The target is a DUF1036 domain-containing protein from Bacillales.

Target sequence: MPLHFRNDTGKTIWVAIAYRDDRCTGSKWRKEGWWKIGPRSSKTVYSESAKNKTFSFFAHDEGYNHTWPKRVDAYTELPNHIFDRCWDEPGGERRGMGDFTSHASDYTMELYF

Starting binder sequence: DYAALLGAPGMTPEARERVLRREIARLYDRLDALEREARATGGRDPANKRERRRVVEQLLELYRANPDGDEETEAMIRELRNYLAQ

All structures and effects on affinity described here come from computation, and none has been measured in an experiment.

What happens when the binder takes the substitutions Y28F and D29R, where Y28 rests against the target's H81 and D29 forms a salt bridge with the target's R85?

The pair is expected to enhance affinity greatly, and both are carried forward. F28 still lies against H81, while R29 runs alongside R85 and forms a salt bridge with target E89. The binder's R36 also gains contact with target P90. Arginine's reach may help by engaging more of this surface, though the two substitutions are not tested separately.

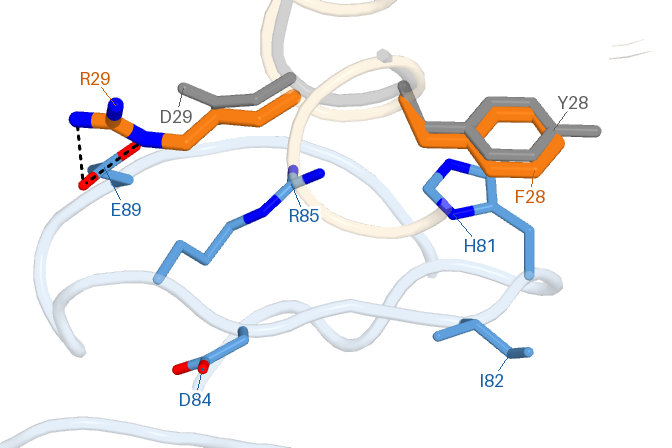
Y28F and D29R near target H81, R85 and E89, with old side chains in gray, new ones in orange and target residues in blue. The close-ups each come from a single predicted structure, whose polar contacts are dashed; the text goes by what most predictions agree on, which may be fewer bonds.

Neither L20 in the binder's second helix nor R81 in its fourth makes lasting contact with the target. What do L20F and R81E do?

Together they are expected to enhance affinity, so both join the best design so far. F20 only grazes target I82, and E81 still has no regular partner on the target. The larger ring may begin to cover the hydrophobic isoleucine, but the contacts do little to explain the gain.

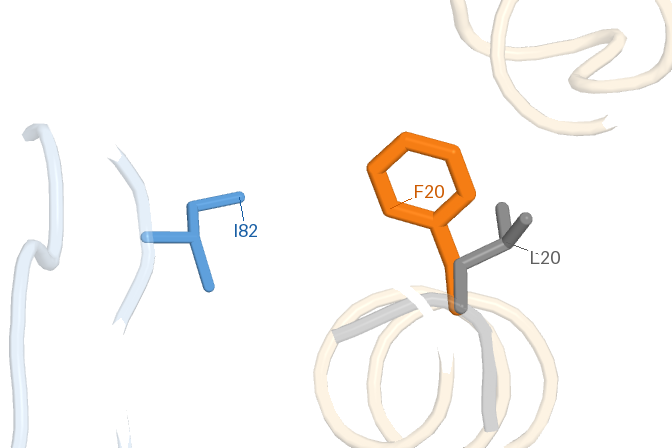
L20F beside target I82.

The binder's F28 leans on target H81, and its loop residue D70 pairs with target K36. How does a variant with F28T and D70E fare?

A large reduction in affinity is expected, and neither substitution is kept. E70 preserves the salt bridge, while T28 touches H81 and hydrogen bonds to both it and the backbone of target I82. The likelier cause is the missing aromatic ring, whose broad surface the new polar bonds may not replace.

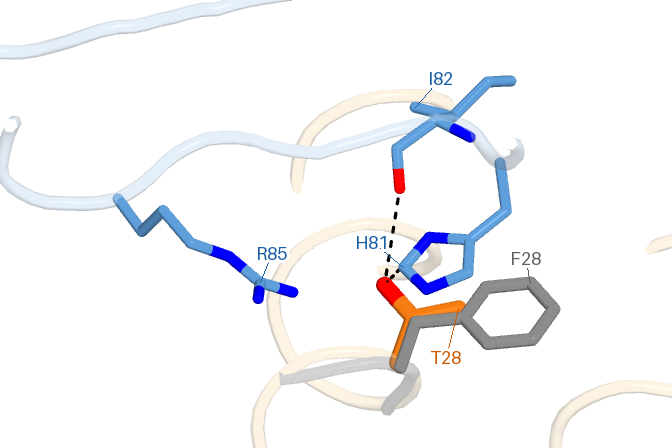
F28T with target H81, I82 and R85.

Binder I24 sits against target I82, while binder E72, in the fourth helix, hydrogen bonds to target W14 and forms a salt bridge with K36. What follows from shortening both, with I24A and E72D?

This round is expected to enhance affinity, and the variant becomes the best design so far. A24 still touches I82, and the binder's F20 now settles against it too. D72 gives up the W14 bond but lies against K36 and retains the salt bridge. Alanine plausibly makes room for the ring one helical turn away, although aspartate may also contribute.

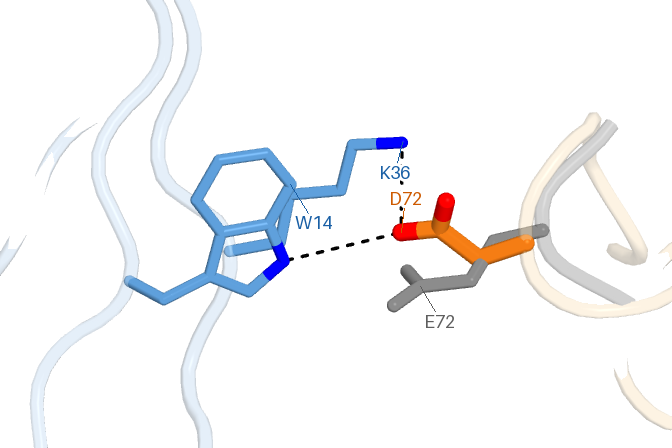
E72D with target W14 and K36.

What is the effect of E17V and M76S, given that binder E17, in the second helix, forms a salt bridge with target K43 and binder M76, in the fourth, just brushes target H81?

They are expected to reduce affinity and are set aside. Neither V17 nor S76 holds a contact with the target. Losing the charge pair with K43 is a reasonable explanation, though the smaller side chain at position 76 could matter as well.

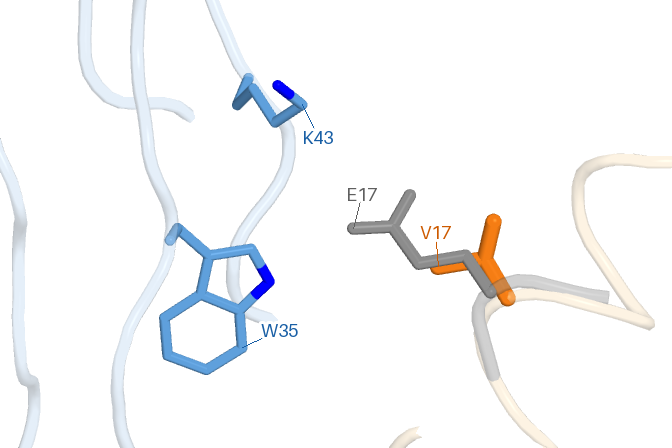
E17V with target W35 and K43.

The binder's R21 hydrogen bonds to the backbone of target G33 and W34 and lies against W35, while its A24 touches target I82. Where do R21Y and A24I leave the design?

Affinity is expected to fall far below that of the best design so far. Y21 contacts I82 in place of arginine's partners, and I24 keeps its own contact with I82 while binder F20 loses hold of it. Tyrosine probably cannot reproduce arginine's bonds to the backbone, and the added bulk may crowd out F20.

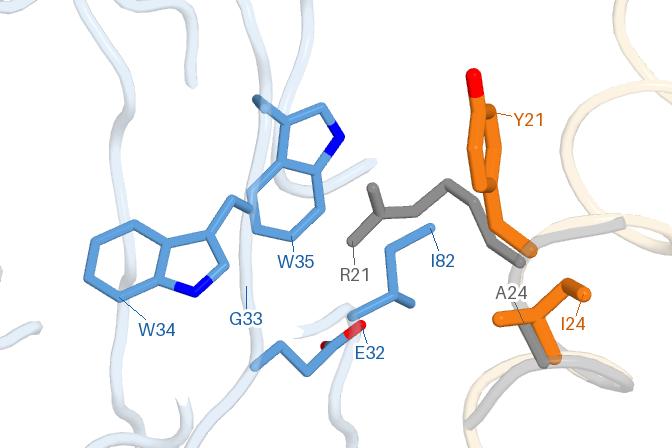
R21Y and A24I with target G33, W34, W35 and I82.

Suppose the binder receives E17G and F20Y, altering its salt bridge to target K43 and the ring that rests on target I82. What results?

The expected result is reduced affinity, so E17 and F20 stay. G17 has no side chain to reach K43, and Y20 only skims I82. Either loss could be responsible, and glycine also tends to destabilize helices.

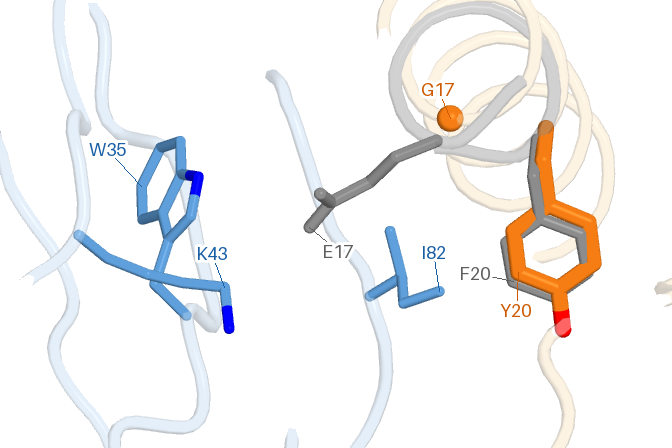
E17G and F20Y with target W35, K43 and I82.

How do E17M and F28N compare with the best design so far, in which E17 pairs with target K43 and F28 lies against target H81?

They are expected to reduce affinity sharply. M17 finds no stable partner, and binder R29 no longer nestles against target E89. N28 touches H81 and hydrogen bonds to the backbone of target I82. As with threonine, a small polar residue seems a poor replacement for the ring, though the lost K43 bridge may share the blame.

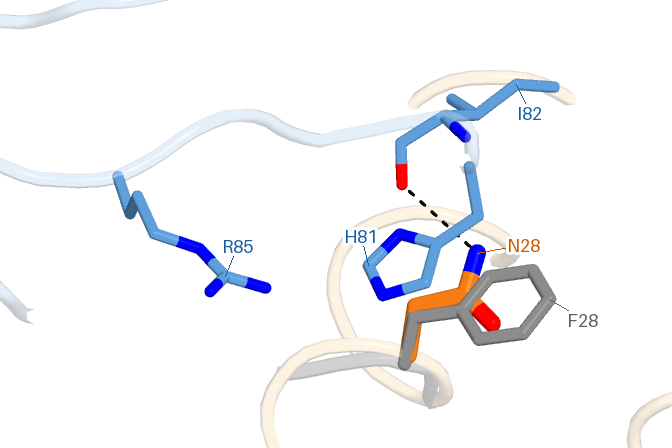
F28N with target H81, I82 and R85.

Binder E17 forms a salt bridge with target K43, and binder D72 both touches and pairs with target K36. What comes of E17V with D72E?

This combination is expected to reduce affinity and is dropped. V17 makes no lasting contact, while E72 regains the hydrogen bond to target W14 but lets go of K36. That bond apparently does not make up for leaving both lysines without these acidic partners, but the cost of D72E alone is unknown.

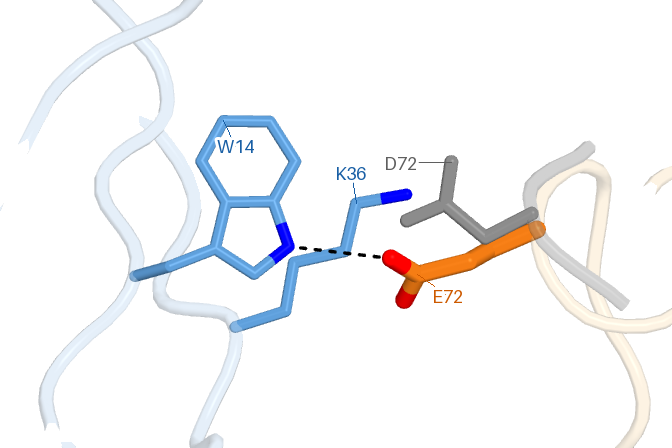
D72E with target W14 and K36.

What if F28K replaces the binder's ring against target H81, while D70Y replaces its loop aspartate paired with target K36?

Much lower affinity is expected, leaving the best design so far unchanged. K28 still touches H81, but Y70 loses the salt bridge and only glances off target K43. Elsewhere, binder R21 gains contact with target I82 as binder F20 loses it, and binder R36 parts from target P90. The pair seems to disturb packing well beyond the substituted sites.

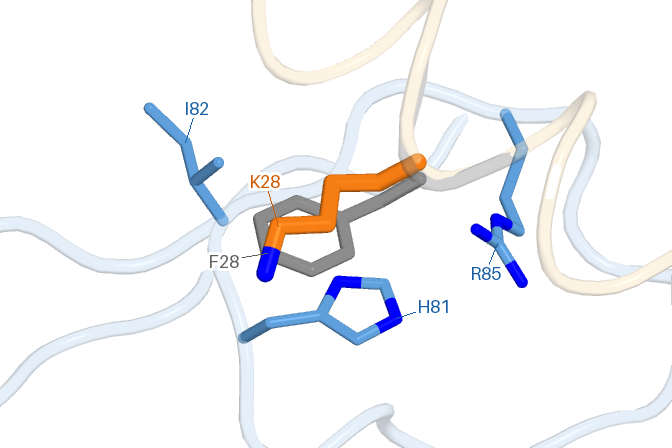
F28K with target H81, I82 and R85.

In the binder's fourth helix, D72 pairs with target K36 and E79 has no consistent contact with the target. How do D72R and E79Y affect the design?

They are expected to reduce affinity, and neither is retained. R72 leaves K36 to lie against target W14 and form a salt bridge with target E62, while Y79 stays unengaged. The new bridge may be worth less than the old one, and a positive charge near K36 is probably unwelcome.

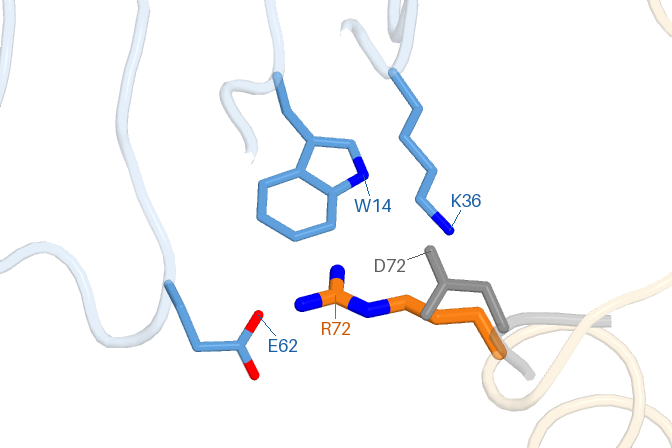
D72R with target W14, K36 and E62.

Binder E17 pairs with target K43, and binder R29 lies against target R85 and E89, forming a salt bridge with the latter. What do E17I and R29S bring?

An expected reduction in affinity keeps both out of the design. I17 has no dependable contact, and S29 hydrogen bonds to R85 without reaching E89. The loss of charge pairing at both positions is the likely reason.

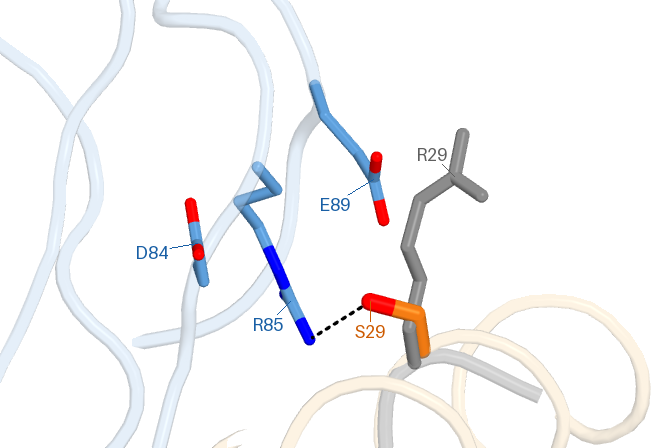
R29S with target D84, R85 and E89.

And if R29S comes with F28Y, changing the binder's arginine against target R85 and E89 along with its ring against target H81?

This variant, too, is expected to reduce affinity and is not adopted. Y28 keeps the H81 contact, and S29 again trades E89 for a hydrogen bond to R85. The drop is milder than in rounds that remove the ring at position 28, suggesting that tyrosine preserves much of what phenylalanine offers.

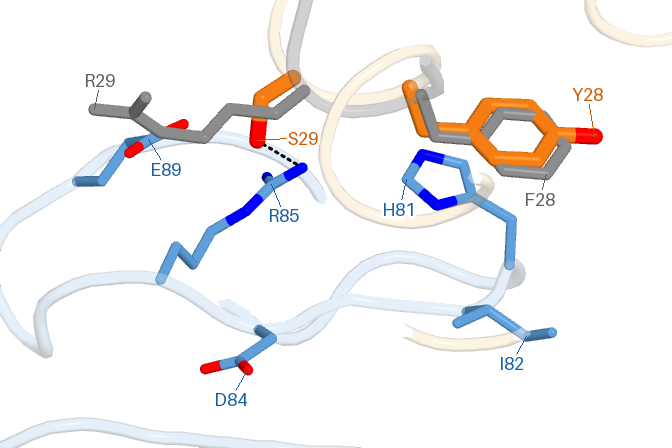
F28Y and R29S with target H81, R85 and E89.

The binder's R21 engages target G33, W34 and W35, and its F28 meets target H81. What is the outcome of R21G with F28S?

A steep loss of affinity is expected, and both are discarded. The variant cannot be placed reliably on the target, so its contacts are unknown. Removing both large side chains plausibly leaves too little to position the second helix.

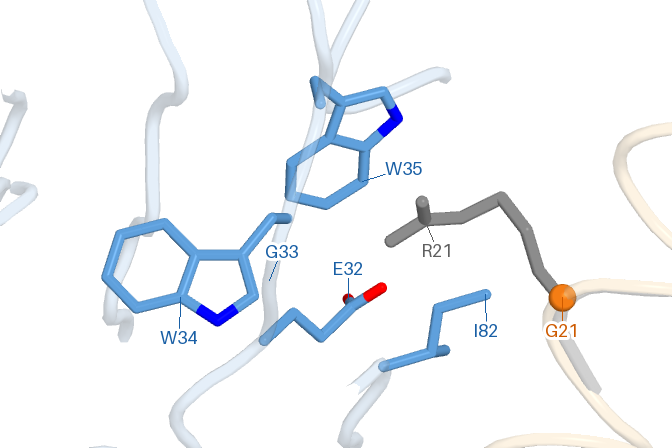
R21G near target G33, W34 and W35, with the variant laid onto the earlier design's pose.

Binder A25 sits against target F83 and D84, one turn from binder R21 and its contacts with target G33, W34 and W35. How does the design respond to R21M and A25L?

The pair is expected to reduce affinity greatly and goes no further. M21 touches target I82 and lacks the backbone hydrogen bonds, while L25 spreads across I82, F83 and D84. The binder's F20 and A24 lose I82 as its F28 gains it, and its R29 shifts from target R85 to a salt bridge with D84. Leucine may be too bulky here, compounding the loss of arginine's bonds.

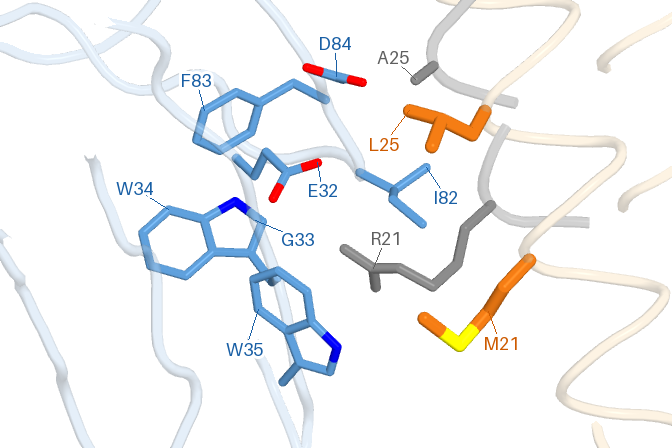
R21M and A25L with target G33, W34, W35, I82, F83 and D84.

Binder R29 contacts target R85 and E89, while binder D32 hydrogen bonds to target H81 and pairs with R85. What happens with R29E and D32G?

Affinity is expected to be much reduced, so neither is kept. E29 forms a salt bridge with R85 but brings its negative charge close to E89. G32 holds no contact, and binder R36 separates from target P90. Charge repulsion and the loss of aspartate's bonds probably outweigh the new bridge.

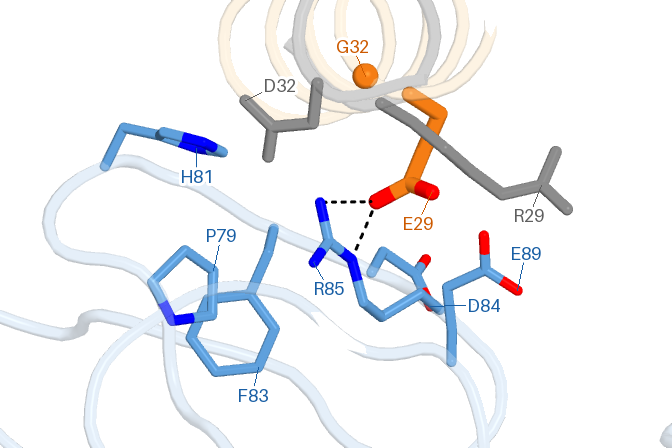
R29E and D32G with target H81, R85 and E89.

The best design overall carries L20F, I24A, Y28F, D29R, E72D and R81E. Together these are expected to enhance affinity greatly over the start, and the interface is predicted with confidence.

Its sequence: DYAALLGAPGMTPEARERVFRREAARLFRRLDALEREARATGGRDPANKRERRRVVEQLLELYRANPDGDEDTEAMIRELENYLAQ

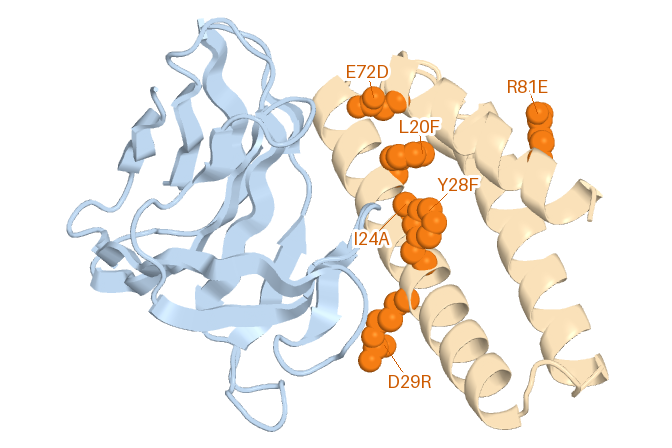
The whole final complex, with the target in pale blue, the binder in pale orange and side chains that differ from the start as orange spheres.

The predictions favor an interface carried by the binder's second helix, although paired substitutions make each position's role an inference. They favor arginine at 21 to bond with the backbone of target G33 and W34, and an aromatic ring at 28, phenylalanine in the best design, against target H81. Phenylalanine at 20 with small alanines at 24 and 25 suits the target's I82, F83 and D84.

Around this core, they favor matched charges: binder E17 with target K43, binder R29 with target E89, binder D32 with target R85, and binder D70 and D72 with target K36. They argue against replacing the binder's R21, removing its ring at 28, adding bulk at 24 or 25, and neutralizing or reversing those charges, even when the replacement offers a new hydrogen bond or salt bridge.